Editing a minibinder against a DUF934 protein

The starting design is a 63-residue minibinder with three helices, and the model cannot place it on its target with any confidence. That target is a DUF934 domain-containing protein from Gammaproteobacteria. All structures and effects on binding here are computed, and none is measured.

Target: MPKLVKEGAVAEDSWALIDAEADYPADAVAAGEQLILPLAQWLPRRDELLGQAHTGVWLGSKQAPVLLFGETLEDESESVEFDINQLPLIAIDFPVFSDGRGYSYARQLRERYGYKGELRAIGDVLRDQMYFYKRCGFSSFAVRSDRDAEVAATGIGDFSASYQAARDGSPAVLKSRHS

Starting design: LEDALEHIRLIQRTAERRGASEEELRNFEVYMPDGFGIEDPEEIERAREEFERLLREYLRRRQ

Co-folded model of the target and the binder:
Amino acid sequence: MPKLVKEGAVAEDSWALIDAEADYPADAVAAGEQLILPLAQWLPRRDELLGQAHTGVWLGSKQAPVLLFGETLEDESESVEFDINQLPLIAIDFPVFSDGRGYSYARQLRERYGYKGELRAIGDVLRDQMYFYKRCGFSSFAVRSDRDAEVAATGIGDFSASYQAARDGSPAVLKSRHS
Amino acid sequence: LEDALEHIRLIQRTAERRGASEEELRNFEVYMPDGFGIEDPEEIERAREEFERLLREYLRRRQ
């Protein structure tokens, strides 16, 4: 089971990630359980599910954020208007740690669409990538459940401090030597 | 561009530490530098070239 990292610490995860191949969990939705639905299940029910504080959506690596505003999984028209901040959580799947598309999607959600809610990295989420996830706009991270989650939580602080110290040792103007 | 280049170097170190398989690396999707705010086409091409160099170097060292 992945472990949640949020605000620099391992945290309890109240959200259940619904697999793309799982049946729509109608009973759990009706019961008010906190679920992160695949885009395919969320889109046909968008009007019904918007405004609920307990239903999020996740995007696969080939599902750009523009699709949240369409009618189908292939509809990039942005023809459907809604306040994206009605979504309590949006997650983005990284099928492999080196897939770069999720960083672009996160930046689009934050800057183009103005999403201010919880933005979660899921899938192949590793300690080493945590700093860059955060810089692209992610605010929580479902790290693989073994010792990687504990190291990832510690490493956010360590990477930040170590990275900061290295940069602080070289003022920008010193490169000019003639000064 | 510097953030993207640092990220690419971190991917290389992660692959070495994890012992990433050739298949995992060959299934890389196109790295999307626009997530780091790179809009200049020449800088985008440089980032992509650096990622390809990283991939070739890693695979060479594994034999």

Each variant is made from the parent sequence, meaning the best design so far, and compared with it. Edits always refer to the binder.

What happens when L10S+G35T adds a hydroxyl group to each of the first two helices?

Prediction: Affinity is about unchanged, and the starting design remains the parent sequence. In the variant, S10 hydrogen-bonds to target Q129, while T35 rests against target Y103 and hydrogen-bonds through its backbone to target R107. Plausible contacts alone evidently do not guarantee a gain.

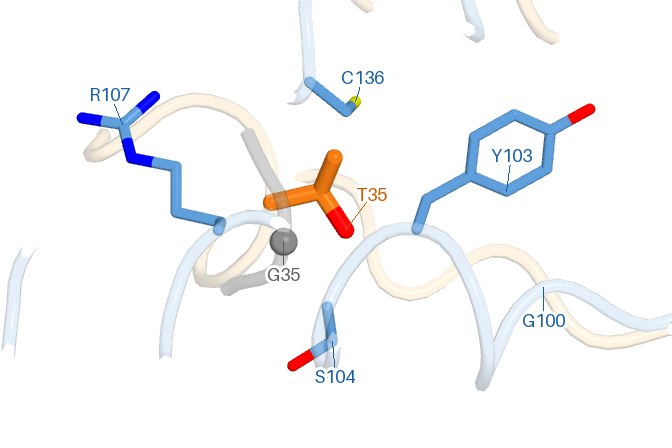
G35T is shown with target Y103, S104 and R107, with old side chains gray, new ones orange and target residues blue in all close-ups. Each close-up shows one of several predicted models, with close polar atoms joined by dashes; the text counts only contacts that most of the models share.

How does D3S+I11A, which shortens two side chains in helix 1, fare?

Prediction: It comes out behind and is dropped. The edits remove a negative charge and some hydrophobic bulk, but neither design docks reliably, so no contact can explain the decline.

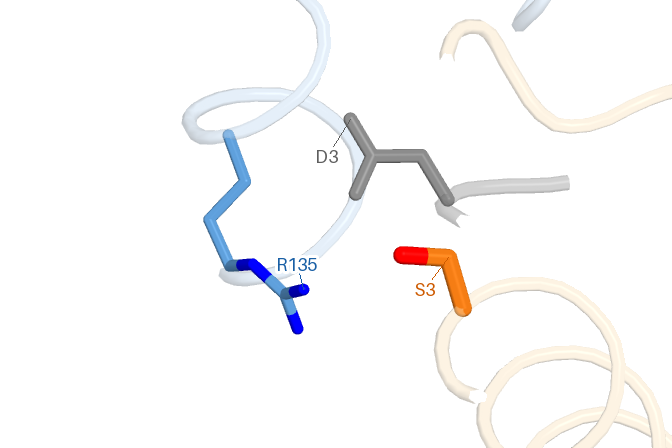
D3S is shown near target R135, with the old binder laid onto the new pose.

What is the effect of V30Y+G35V, which enlarges two residues in helix 2?

Prediction: The variant is roughly level with the parent sequence and is not kept. Its position on the target is still uncertain, leaving no contacts to interpret.

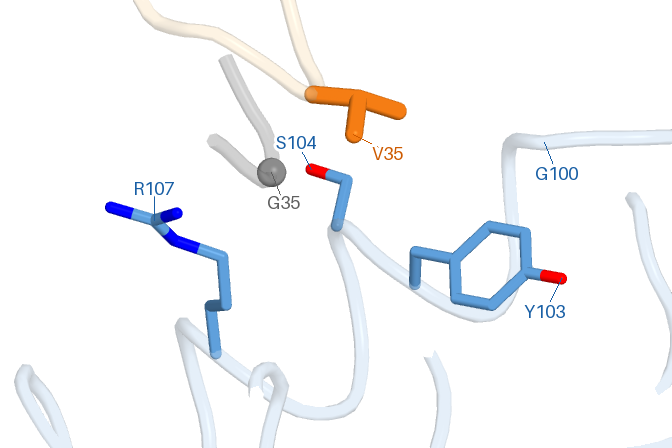
G35V is shown with target G100, Y103, S104 and R107.

What does H7L+P33L do, with one new leucine in helix 1 and another in helix 2?

Prediction: Affinity is higher, and this variant becomes the parent sequence. The binder now has a defined pose, with L7 against target Y103 and F132, aromatic rings that suit a nonpolar leucine better than a polar histidine. L33 makes no consistent target contact, though replacing proline may steady its helix. Either edit could be responsible.

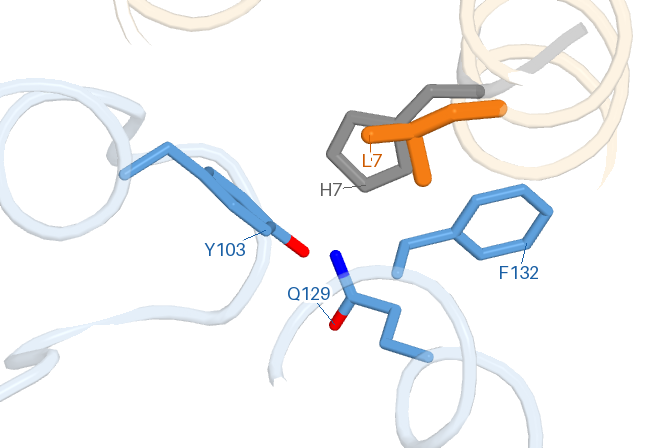
H7L is shown with target Y103, Q129 and F132.

How does the design respond to I11W+A15V, two larger hydrophobic residues in helix 1?

Prediction: Binding is much weaker, so both edits are discarded. In the parent sequence, I11 lies against target F97 and A15 just grazes it. The variant no longer settles into a clear pose, perhaps because the added bulk cannot fit around that ring.

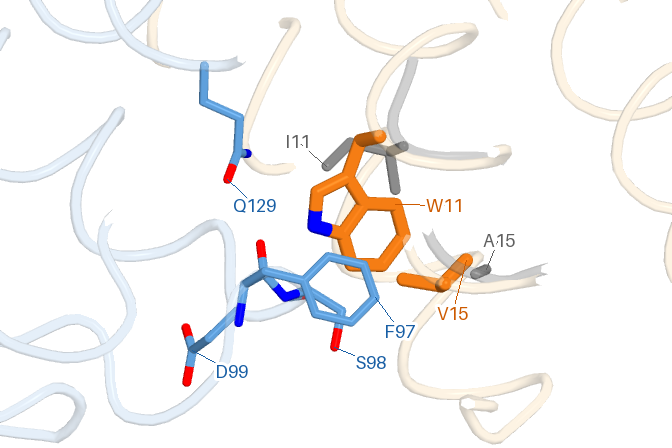
I11W+A15V is shown near target F97, S98 and Q129, laid onto the earlier design's pose.

What follows from M32P in helix 2?

Prediction: The edit weakens binding and is set aside. M32 only brushes target G100 and Y103, yet with proline the docking becomes uncertain. Proline lacks a backbone hydrogen-bond donor, so it may distort the helix that presents the neighboring contact residues.

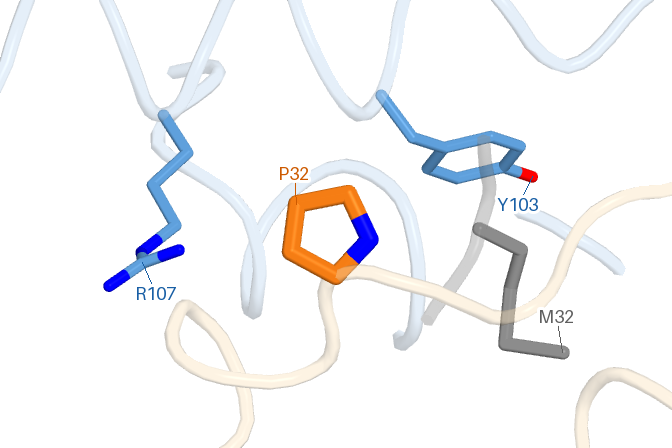
M32P is shown near target Y103 and R107, laid onto the earlier design's pose.

Where does R18N, in helix 1, leave the design?

Prediction: It falls behind, and arginine stays. R18 packs against target F97 and forms a salt bridge with target D124, although it also sits near the positive target R144. The shorter, neutral asparagine keeps only the F97 contact. The salt bridge appears to be worth more than relief from the nearby like charge.

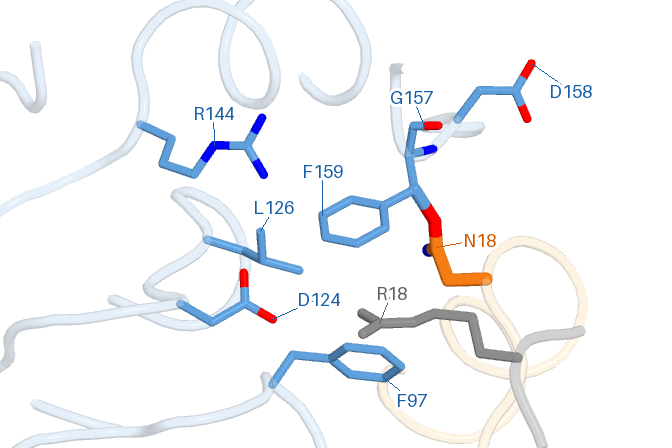
R18N is shown with target F97, D124, L126 and R144.

What about A15W+R18L, in the same stretch of helix?

Prediction: Affinity is far lower, and the pair is rejected. The modelled pose becomes unreliable. Leucine cannot replace the salt bridge from R18 to target D124, and tryptophan may crowd target F97 where alanine hardly reached it, but the two effects cannot be separated.

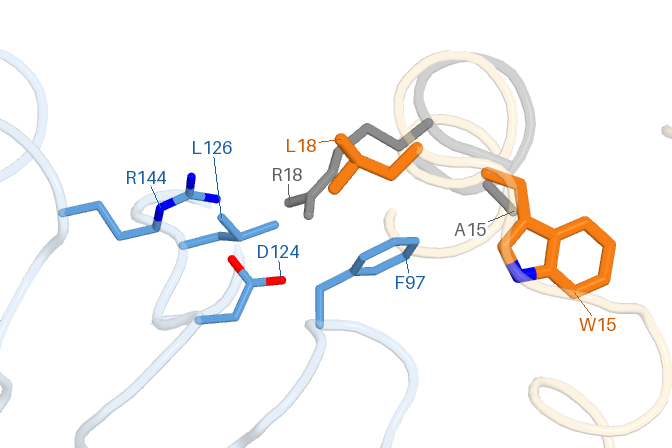
A15W+R18L is shown near target F97, D124 and R144, laid onto the earlier design's pose.

How does Y31D+G35V in helix 2 compare with the parent sequence?

Prediction: It comes out behind and is not carried forward. Like Y31, D31 lies against target G100 and R101. It adds hydrogen bonds to their backbone, but also brings a negative charge near target D99. V35 presses on target Y103 and S104, which glycine scarcely met, and its backbone hydrogen-bonds to target R107.

Elsewhere, binder M32 sits more firmly on target G100 and Y103, while binder D3 loses target Y131 and binder D34 stops packing against target S104. Repulsion and these losses may together outweigh the new contacts.

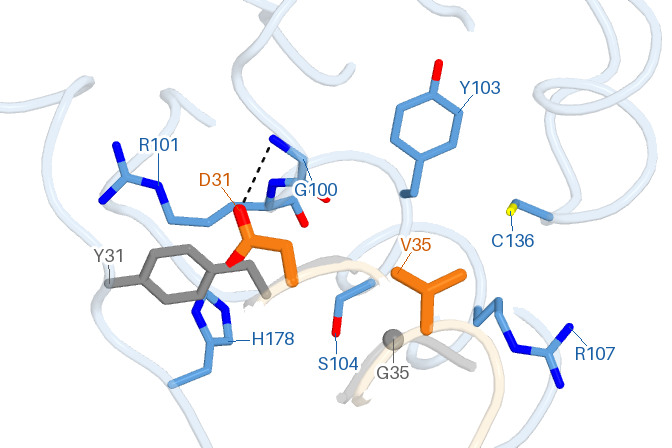
Y31D+G35V is shown with target G100, R101, Y103, S104 and R107, with the old binder laid onto the new pose.

What does the charge reversal D34K in helix 2 do?

Prediction: It weakens binding sharply, and aspartate is retained. D34 nestles against target S104 and hydrogen-bonds to it, and it holds target R107 by both a salt bridge and a backbone hydrogen bond. Lysine would put a positive charge beside that arginine, which probably explains why no dependable pose remains.

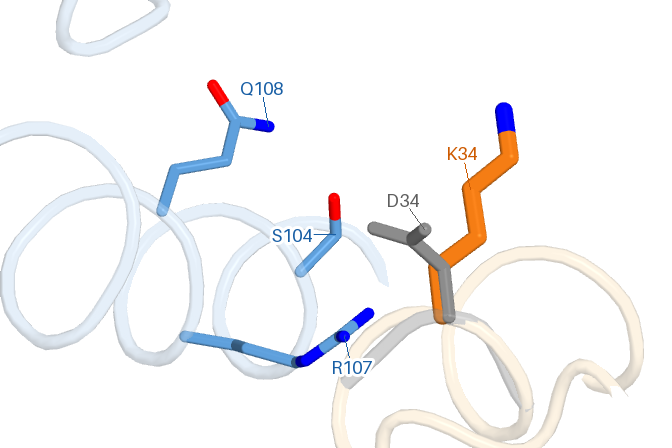
D34K is shown near target S104, R107 and Q108, laid onto the earlier design's pose.

What changes when L7F puts an aromatic ring in helix 1?

Prediction: Affinity is much the same, so leucine stays. F7 keeps the contacts with target Y103 and F132 and also reaches target Q129 and Y133. Meanwhile, binder F28 loses its packing against target D99 and G100. The larger ring seems to trade contact in one place for contact in another.

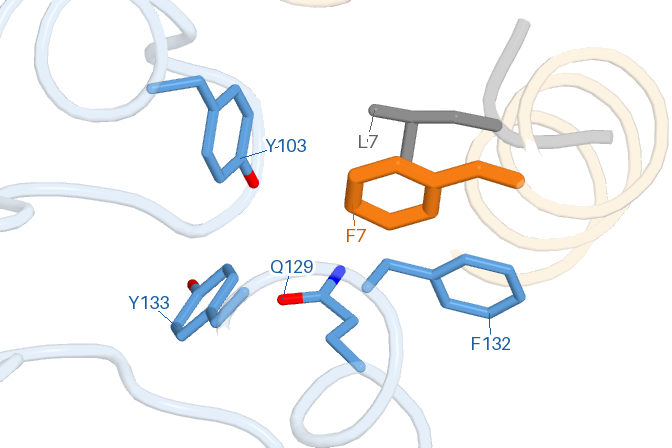
L7F is shown with target Y103, Q129, F132 and Y133.

How does I11F+E24T, with one edit in each of the first two helices, turn out?

Prediction: Affinity is lower, and neither edit is kept. In the parent sequence, I11 contacts target F97 and E24 hydrogen-bonds to target S98. The variant cannot be placed with confidence. Phenylalanine may fit poorly beside F97, or threonine may be too short to reach S98.

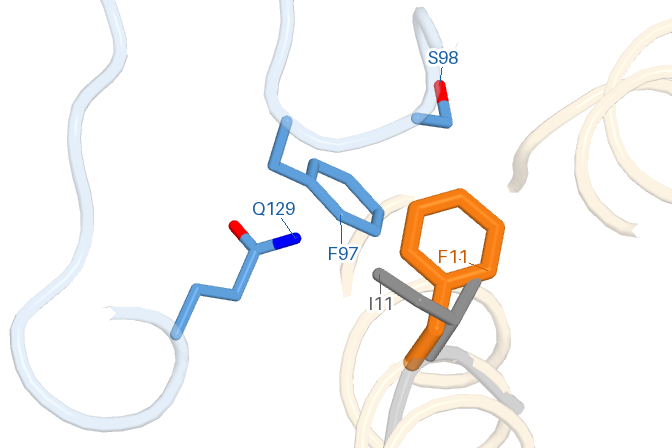
I11F is shown near target F97, S98 and Q129, laid onto the earlier design's pose.

What results from E29L, which swaps an acid for a hydrophobic residue in helix 2?

Prediction: Affinity is much higher, and the variant becomes the parent sequence. The pose shifts, but neither E29 nor L29 touches the target consistently, so direct contacts do not explain the gain. Leucine may help the binder's own helices pack, or the loss of a negative charge may matter.

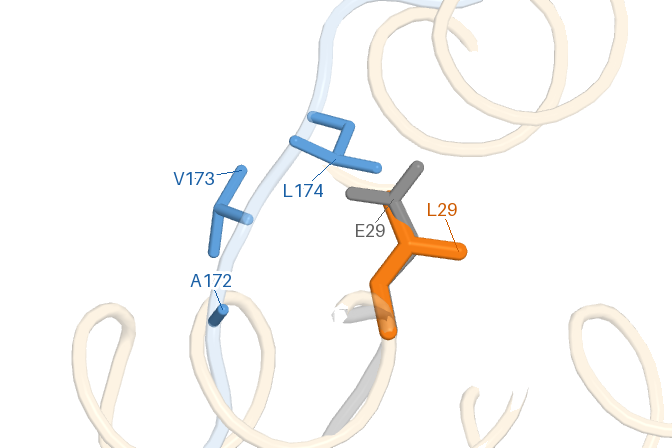
E29L is shown with target A172, V173 and L174, with the old binder laid onto the new pose.

What is the outcome of E52D+L54S in helix 3?

Prediction: The variant comes out far behind and is discarded. The pose moves, although neither position has a lasting target contact before or after. One possible cause lies within the binder: aspartate and serine favor helices less than the residues they replace, and serine removes hydrophobic bulk that may support the fold.

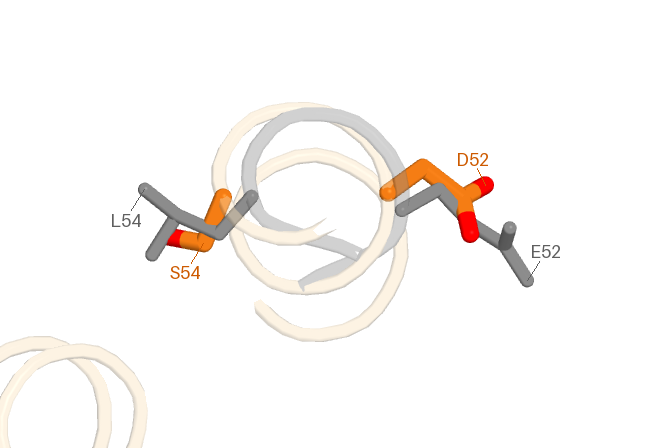
E52D+L54S is shown with the old binder laid onto the new pose, with no target residue close enough to draw.

How does L1M+E6A, near the binder's N-terminus, affect the design?

Prediction: The pair strengthens binding and joins the parent sequence. The pose shifts again. Position 1, in a loop, has no stable target contact with either side chain, while position 6, in helix 1, meets target F132 with both. A small, uncharged alanine may suit that ring better than glutamate, though E6A is not tested alone.

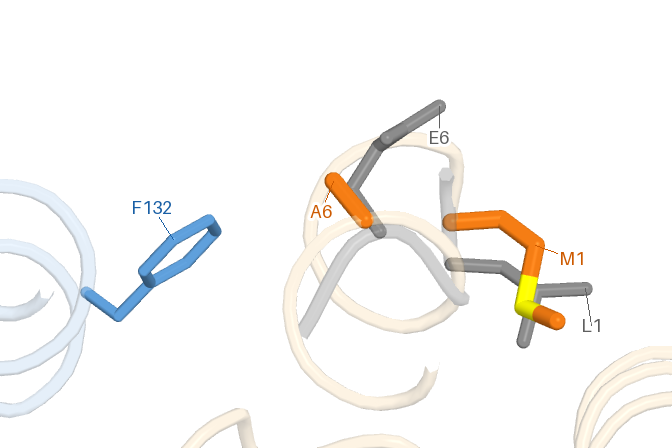
L1M+E6A is shown with target F132.

What happens with two isoleucines in helix 1, D3I+A6I?

Prediction: Binding is far weaker, and the parent sequence stands. D3 packs against target Y131, hydrogen-bonds to it and forms a salt bridge with target R135, all of which I3 loses. I6 reaches target Y131 as well as F132, but the binder shifts. Its M32 gains target F132, while its L7 leaves target Y103 and its L10 leaves target D128 and Q129. Losing a polar anchor while adding bulk nearby may unseat the helix.

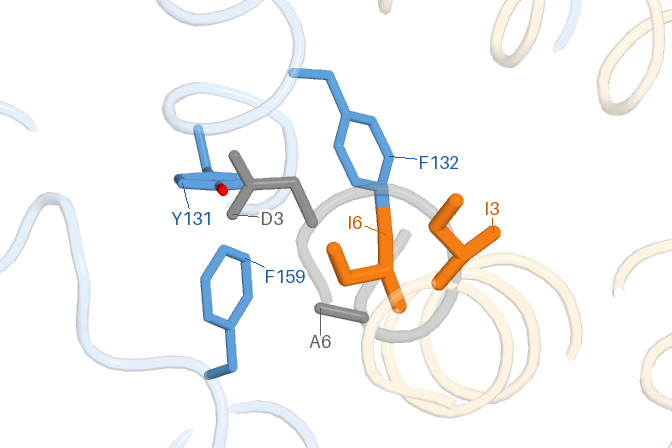
D3I+A6I is shown with target Y131, F132 and F159, with the old binder laid onto the new pose.

And what of L7I+Y31I, which places an isoleucine in each of the first two helices?

Prediction: Affinity drops steeply, and the edits are rejected. In the parent sequence, L7 lies on target Y103 and F132, and Y31 on target G100 and R101. The variant has no well-defined pose. Isoleucine branches close to the backbone and may mimic neither leucine's shape nor tyrosine's flat face, but which edit matters more is unknown.

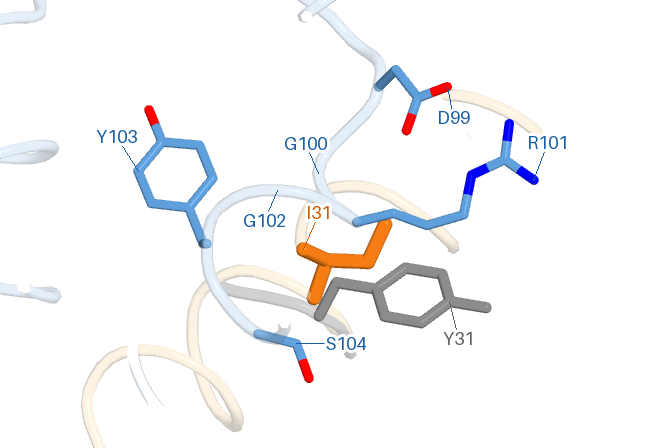
Y31I is shown near target D99, G100, R101 and Y103, laid onto the earlier design's pose.

The best design overall carries L1M+E6A+H7L+E29L+P33L. It has a confidently modelled interface and comes out far ahead of the starting design in the prediction.

Final design: MEDALALIRLIQRTAERRGASEEELRNFLVYMLDGFGIEDPEEIERAREEFERLLREYLRRRQ

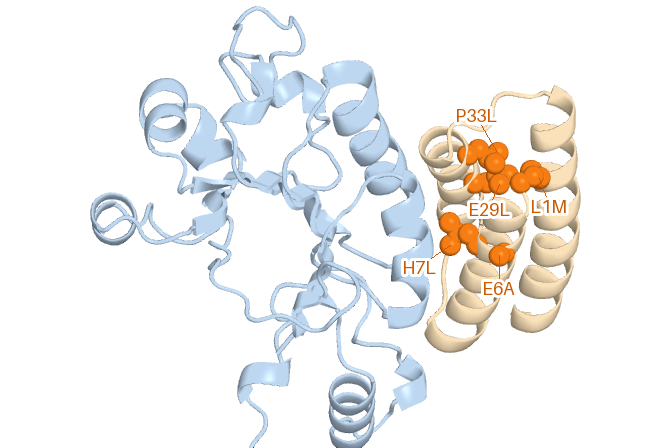
The final complex is shown with the target pale blue, the binder pale orange and side chains that differ from the start as orange spheres.

Against this target, the predictions favor nonpolar side chains of the right size over its aromatic residues. Binder position 7 takes leucine or phenylalanine against target Y103 and F132, and A6 and L10 also cover F132. Binder I11 and T14 meet target F97, while F28 and Y31 line the target stretch from S98 to R101. Binder F36, never edited, lies against target Y103, F132, R135 and C136.

Around this patch, the predictions favor complementary charges: binder D3 with target R135, binder D34 and the unedited E39 with target R107, and binder R18 with target D124. The single edits at 18 and 34 give the clearest evidence. Leucine at 29 is also favored, despite having no regular target contact.

The predictions argue against removing or reversing those charges and against proline at 32. Less certainly, because the edits come in pairs, they disfavor large rings at 11 or 15, replacing Y31, and helix-weakening changes in helix 3.